ThiS is a small sulfur-carrier protein of thiamine biosynthesis, and our target is an archaeal version. The site combines nonpolar and charged side chains across its strands and loops. The binder is a nanobody, whose three variable loops are called CDR1, CDR2 and CDR3. All structures and binding outcomes here are computed; none comes from a measurement.

Target sequence: MRVLVGLVPERTEREVVLPDRATGLELLRVLGRAPDVHILTRGDTPVPLDTPLEDGERVRVISVVSGGLA

Starting nanobody: QVQLQESGGGLVQAGSSLRLACAATGSVFGIIFMGWYRQAPGKQRGMVAIIDSKGVTAYADSVKGRFTISRDNAKNTVYLQMNSLKPEDTATYYCHALRRGSPSDDLDYEHYWGQGTQVTVSS

The two are predicted to dock like this:
Amino acid sequence: MRVLVGLVPERTEREVVLPDRATGLELLRVLGRAPDVHILTRGDTPVPLDTPLEDGERVRVISVVSGGLA
Amino acid sequence: QVQLQESGGGLVQAGSSLRLACAATGSVFGIIFMGWYRQAPGKQRGMVAIIDSKGVTAYADSVKGRFTISRDNAKNTVYLQMNSLKPEDTATYYCHALRRGSPSDDLDYEHYWGQGTQVTVSS
């Protein structure tokens, strides 16, 4: 299956090919992104990382660590 | 500008419970997520739980079944109920809010952090 992934703060979009029934954990692994410091969203709704993704859907991966406190 | 105020941290024994609260004030209109992150000494800050304005939640695997995030939209406050605490839960817990910046730019996000509240779980 294929998903469209918006990367924040990078402000890029990528098409990522995944196995059928892949979850956000698999997506983050392919992207080389640690799950503890990224939020996966559909629009303004968080997606639990163990939730299966759907073919052709658009999601965002938001990095949280770059905006942290000093 | 959003200000976040945490409360509820402390020193407890393993197996105990604590409830954290985080009140958001200021420009709270446009907050899409609120949540809790934690950082132990020498480790990277990591997600514990997040909740959206509709009450949809996501948790780190290490806390599923033990921690519950909830929110009171009228008070712009989120809570983290932490049950069955373990020494490995010892960390500074930070409240986080994600706010949409520009309505016309769906990649424009603003991050806000509290000052942190210490949770220490002794064996």

Residues are numbered sequentially along each chain, without an antibody numbering scheme. Each round mutates the nanobody and compares it with the reference, the best design so far, beginning with the starting sequence.

Round 1. What's Y109R likely to do to binding?

Result: Likely diminish it. Tyr109, in CDR3, rests against the target's Val8 and Ile62. With arginine, the complex can't be modelled confidently, so the new contacts are unknown. A charged group plausibly suits this nonpolar patch less well than an aromatic ring.

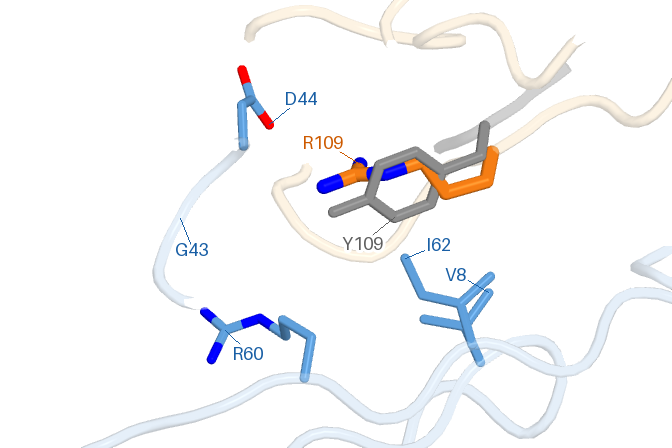
Y109R near the target's Val8, Arg60 and Ile62, with the old side chain gray, the new one orange and target residues blue. Here and below, any dashes link polar atoms that lie close in one sampled model; the text counts only contacts that most of the models share.

Round 2. Is binding preserved, improved or reduced following Y109H?

Result: Reduced, the prediction says. Histidine keeps a ring but is smaller and more polar, and again no reliable arrangement emerges. Together, the two mutations suggest that the target's Val8 and Ile62 prefer tyrosine's broad, largely nonpolar face.

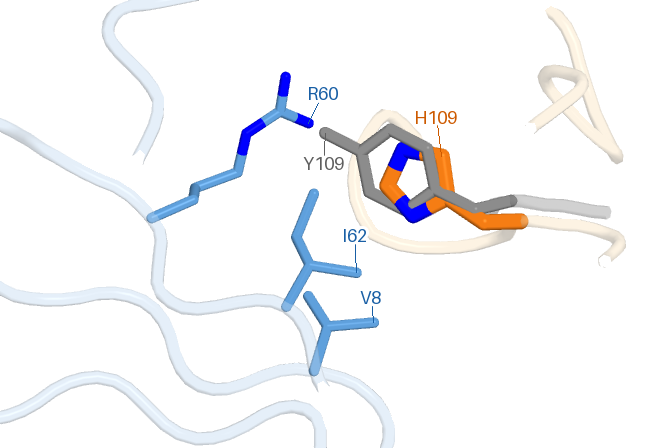
Y109H with the target's Val8, Arg60 and Ile62.

Round 3. True or false: relative to the reference, V56Q would favor binding.

Result: False; predicted binding is about the same. Val56, in CDR2, lies against the target's Thr45 and Pro46, while glutamine only grazes them. That packing seems dispensable, and valine stays.

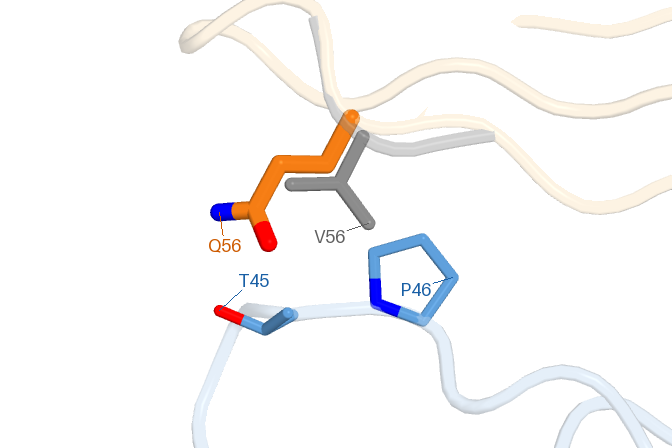
V56Q with the target's Thr45 and Pro46.

Round 4. What's H111N likely to do to binding?

Result: Likely very little. His111, in CDR3, just brushes the target's Ile62, Ser63 and Val64. Asparagine hydrogen-bonds to the Ser63 backbone and packs against Val64. The nanobody's Trp113 also gains a hydrogen bond to the Val64 backbone, and its Leu107 reaches the target's Gly6, while its Gln44 leaves the target's Val37. The added contacts bring no net advantage, so the reference stands.

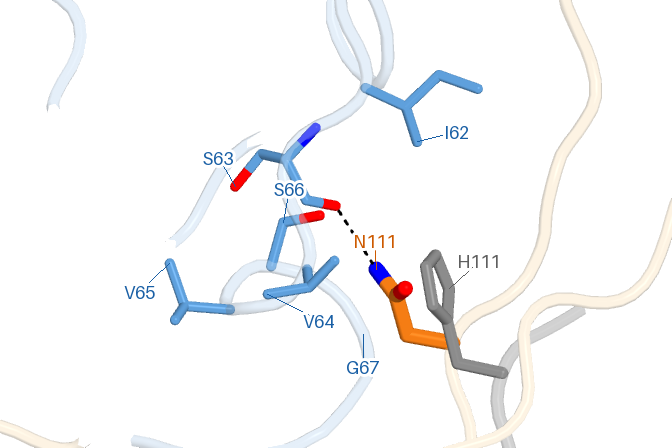
H111N with the target's Ile62, Ser63 and Val64.

Round 5. Does L107F preserve, improve or reduce binding?

Result: It improves predicted binding. Leu107, in CDR3, touches the target's Arg11 and Arg60 and hydrogen-bonds to Arg11 through its backbone. Phenylalanine instead spreads across Gly6, Leu7, Val8 and Arg11. Covering more of this strand with a flat ring probably outweighs the losses in this model: the hydrogen bond, the Arg60 contact, and the nanobody's Gln44 against the target's Val37. L107F joins the reference.

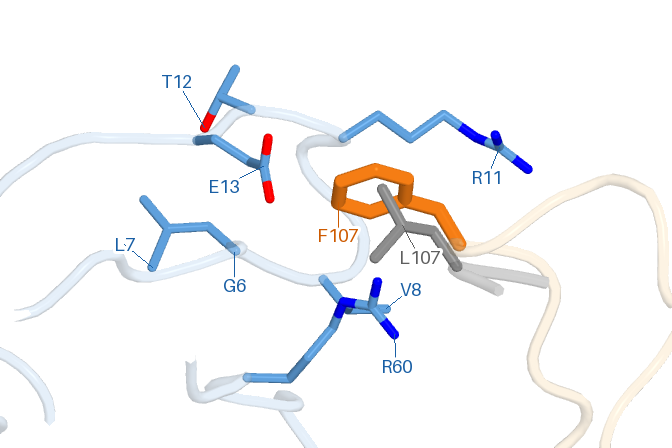
L107F with the target's Gly6, Leu7, Val8, Arg11 and Arg60.

Round 6. True or false: with Phe107 in place, H111N would favor binding.

Result: False; binding is expected to hold steady. Asparagine again replaces histidine's glancing contacts with packing against the target's Val64 and a hydrogen bond to the Ser63 backbone, and the nanobody's Trp113 bonds to the Val64 backbone. Meanwhile, its Val56 and Ala58 lose touch with the target's Thr45, Pro46 and Pro48. The gains and losses may cancel, and His111 stays.

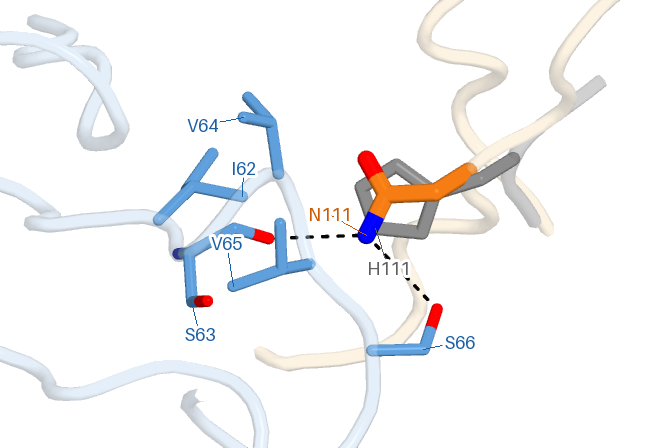
H111N in the Phe107 design, with the target's Ile62, Ser63 and Val64.

Round 7. How is L98K likely to affect binding?

Result: It likely weakens it. Leu98, in CDR3, only lightly touches the target's Ile39 and Ile62, yet lysine leaves the model without a trustworthy complex. The likely cost is placing a charge beside two greasy side chains, where water may be scarce.

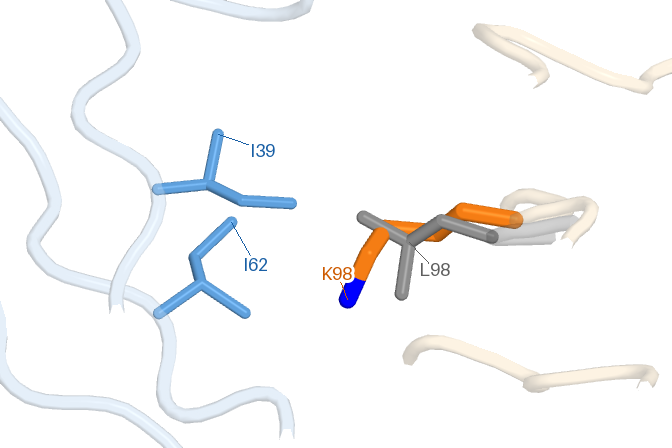
L98K with the target's Ile39 and Ile62.

Round 8. Is binding preserved, improved or reduced following D106Q?

Result: Preserved, by the prediction. Asp106, in CDR3, holds the target's Arg60 through a salt bridge and a backbone hydrogen bond. Neutral glutamine makes do with a hydrogen bond to the same arginine, so the charge appears optional. The reference keeps aspartate.

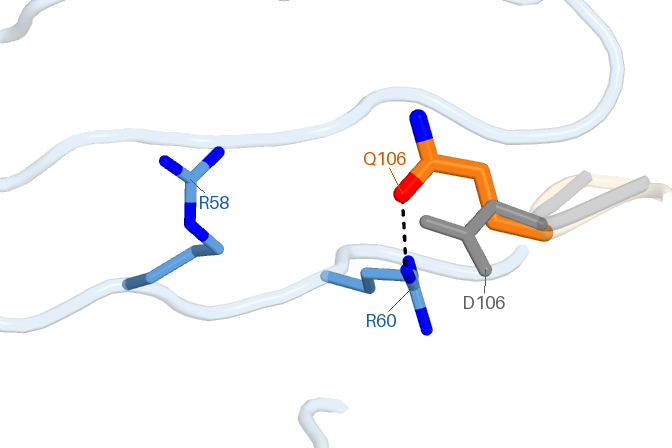
D106Q with the target's Arg58 and Arg60.

Round 9. True or false: T57M would favor binding.

Result: False; computed binding hardly moves. Thr57, in CDR2, only skims the target's Pro48, and the longer methionine does no more. With no new packing to show for it, the mutation is dropped.

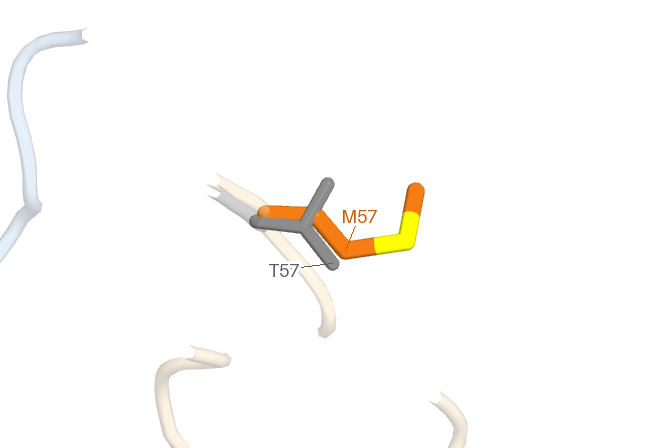
T57M, with no target residue close enough to be drawn.

Round 10. What's G101L likely to do to binding?

Result: Likely nothing. Neither Gly101 nor leucine makes lasting contact with the target from this spot in CDR3. Added nonpolar bulk has nothing to cover, and glycine stays.

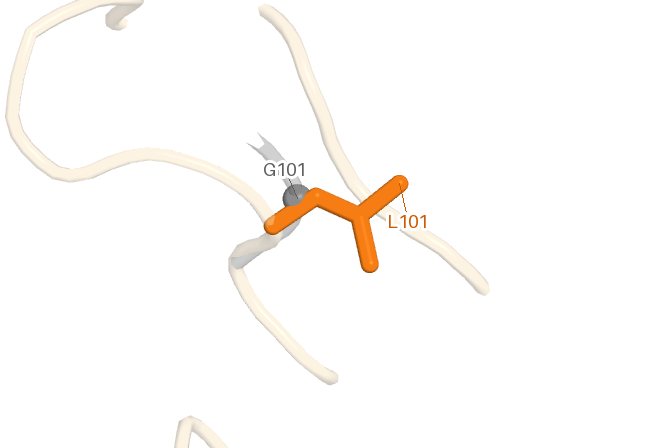
G101L, with no target residue near enough to appear.

Round 11. Does F33Y preserve, improve or reduce binding?

Result: It reduces predicted binding. Phe33, in CDR1, covers the target's Ile39, Thr41, Asp44, Thr45 and Pro46. Tyrosine loses Asp44 and Thr45. The nanobody's Val56, Ala58 and Phe107 also slip from the target's Thr45, Pro48 and Val8, respectively, despite new contacts with its Glu13 and Leu69. The extra hydroxyl may crowd this spot and shift the whole fit.

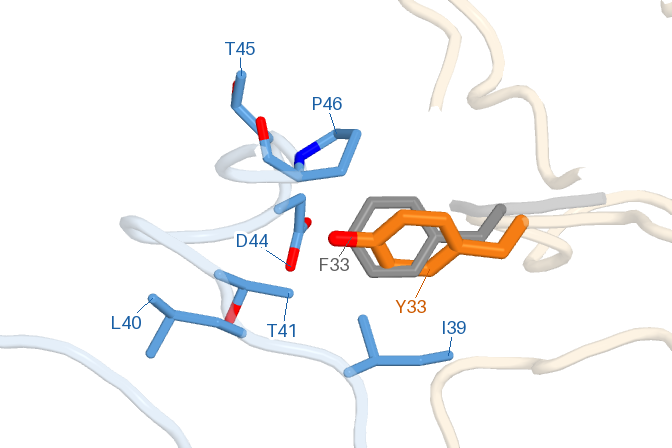
F33Y with the target's Ile39, Thr41, Asp44, Thr45 and Pro46.

Round 12. True or false: D52T would favor binding.

Result: False; it is predicted to disfavor binding. Asp52, in CDR2, sits against the target's Pro46, as does threonine. But the nanobody's Ile32 loses the target's Asp44, and its Phe33 loses Thr41 and Asp44. Its Met47 and Arg100 gain packing against the target's Asp36 and Asp44, apparently too little to compensate. Aspartate may help position neighboring residues.

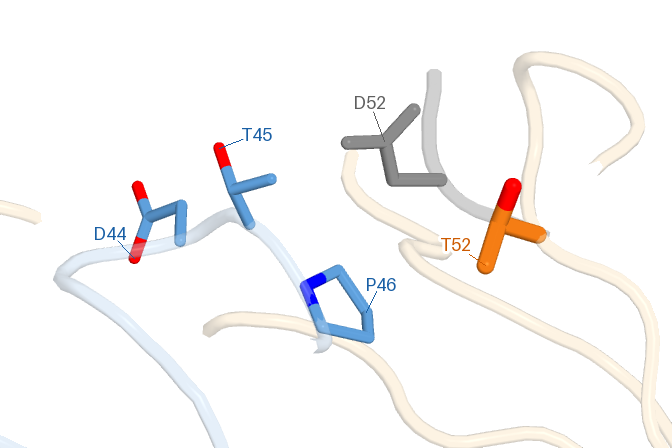
D52T with the target's Asp44, Thr45 and Pro46.

Round 13. What's the likely effect of I32H on binding?

Result: Likely a weakening. Ile32, in CDR1, leans on the target's Asp44, and histidine does too, without forming a hydrogen bond or salt bridge. The contacts don't explain the drop.

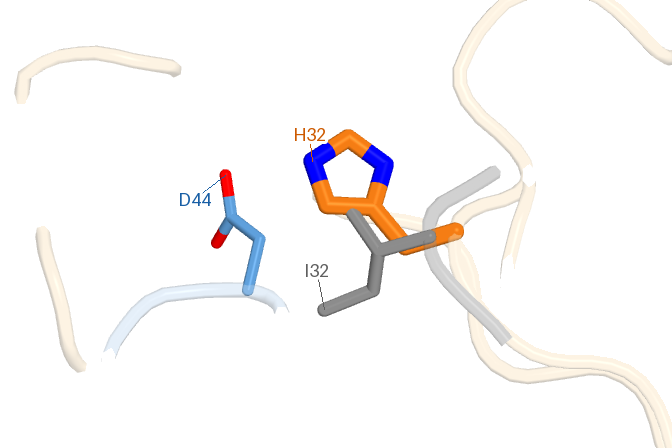
I32H with the target's Asp44.

Round 14. Is binding preserved, improved or reduced following D106L?

Result: Preserved, as modelled. Leucine gives up both of Asp106's polar links to the target's Arg60 and hardly reaches it. Alongside D106Q, this suggests the salt bridge adds little, perhaps because water competes for both charges. Asp106 remains.

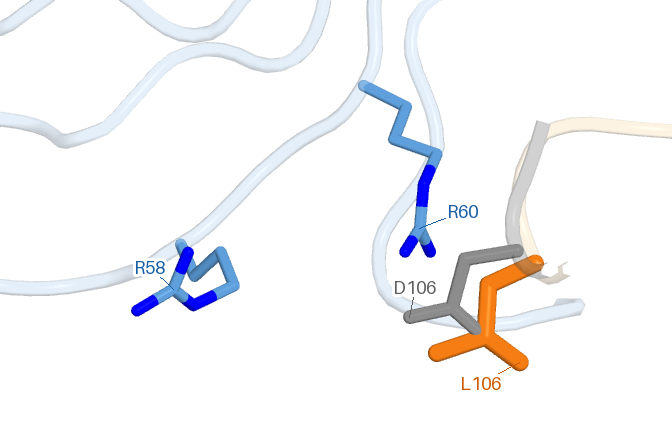
D106L with the target's Arg58 and Arg60.

Round 15. True or false: F33L would favor binding.

Result: False; predicted binding is about level. Leucine keeps the target's Ile39 and Pro46 but lets go of Thr41, Asp44 and Thr45. The nanobody's Ala58 leaves the target's Pro48, while its Asp61 moves away from the like-charged target Asp50. The ring seems unnecessary, though the reference is unchanged.

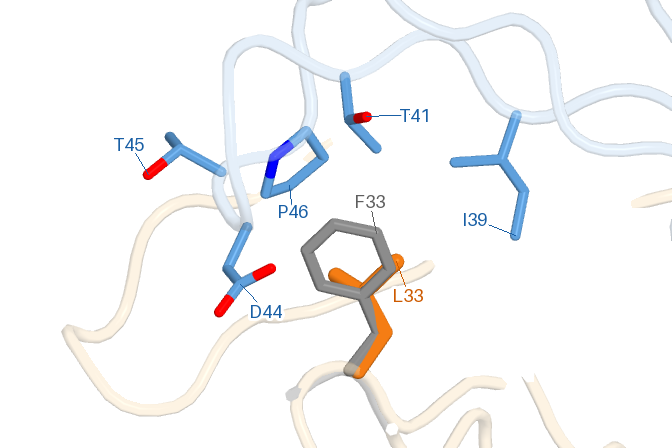
F33L with the target's Ile39, Thr41, Asp44, Thr45 and Pro46.

Round 16. What's A58V likely to do to binding?

Result: Likely enhance it. Ala58, in CDR2, reaches only the target's Pro48, whereas valine spans Pro46 and Pro48. Proline rings offer nonpolar surface, which two extra methyl groups probably cover better. The nanobody's Asp61 also moves away from the target's Asp50, which may ease repulsion. A58V joins L107F in the reference.

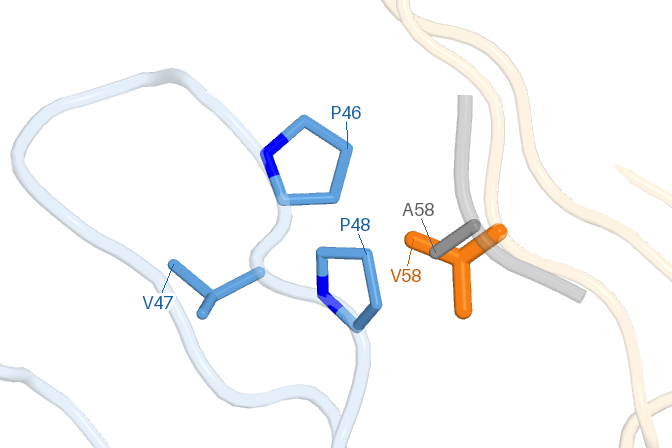
A58V with the target's Pro46, Val47 and Pro48.

Round 17. Does D52W preserve, improve or reduce binding?

Result: It sharply reduces predicted binding. Tryptophan keeps Asp52's contact with the target's Pro46, adds Thr45 and hydrogen-bonds to the Asp44 backbone. The nanobody's His111 also bonds to the target's Ser63 backbone. However, its Ile50 and Val56 lose the target's Pro46 and Thr45, respectively. Since the much smaller threonine also hurts, bulk can't be the whole story; both mutations seem to unsettle nearby packing that aspartate supports.

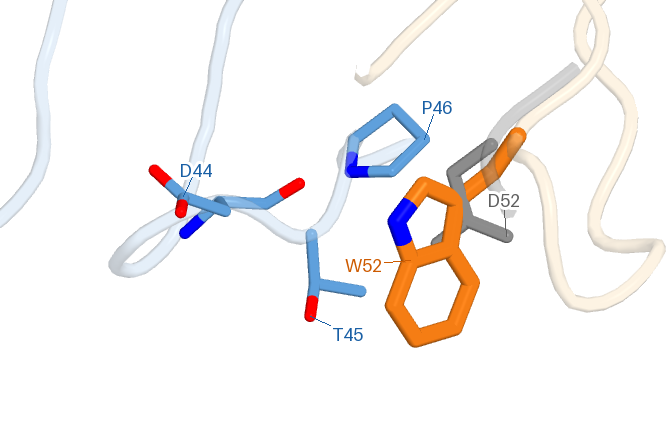
D52W with the target's Asp44, Thr45 and Pro46.

Round 18. True or false: F33I would favor binding.

Result: True, according to the prediction. Of Phe33's five target partners, isoleucine keeps only Pro46. The nanobody's Arg100 moves away from the target's Arg60, separating two positive charges, while its Tyr109 loses a hydrogen bond to that arginine. The contacts don't clearly explain the gain. With tyrosine worse and leucine neutral, both tested before A58V, a compact side chain branched near the backbone may simply fit best. F33I is kept.

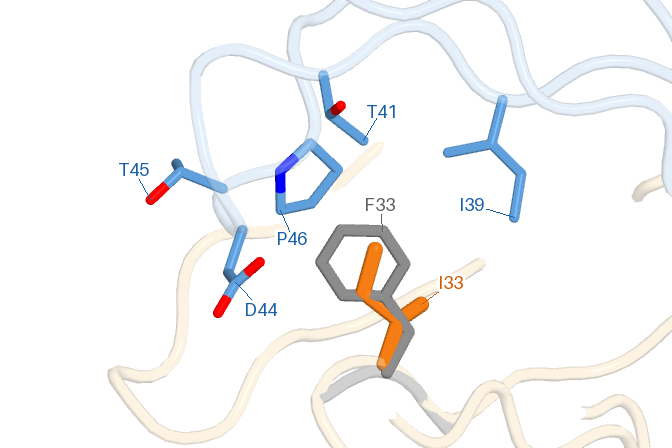
F33I with the target's Ile39, Thr41, Asp44, Thr45 and Pro46.

The best design carries F33I+A58V+L107F. It is predicted to bind far better than the starting nanobody, with moderate confidence in the modelled interface. In that model, Phe107 reaches the target's Glu13 rather than Val8 and regains the backbone hydrogen bond to Arg11.

Final nanobody: QVQLQESGGGLVQAGSSLRLACAATGSVFGIIIMGWYRQAPGKQRGMVAIIDSKGVTVYADSVKGRFTISRDNAKNTVYLQMNSLKPEDTATYYCHALRRGSPSDDFDYEHYWGQGTQVTVSS

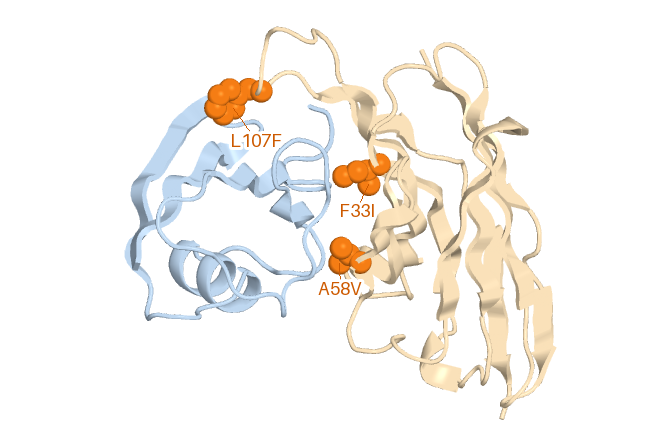
The final complex, with the target pale blue, the nanobody pale orange and the mutated side chains as orange spheres.

So what does this target want? The predictions favor well-fitted nonpolar contact in two areas. On the target's strands, they favor nanobody Phe107 over the stretch from Gly6 to Glu13, Tyr109 against Val8 and Ile62, and Leu98 beside Ile62. Around the target's loop from Asp44 to Pro48, they favor compact, branched side chains, namely the nanobody's Ile32, Ile33 and Val58, with its Asp52 left in place. Nanobody contacts with the target's Val64 and salt bridges to its Arg11, Asp44 and Asp50 appear in both the starting and final designs, but no round tests removing them.

In the nanobody, the predictions argue against positive charge at 98 or 109, histidine at 32 or 109, tyrosine at 33, and threonine or especially tryptophan at 52. Positions 56, 57, 101, 106 and 111 tolerate the mutations tried without gaining from them. Here, an extra hydrogen bond or a longer list of contacts is no guarantee of better predicted binding.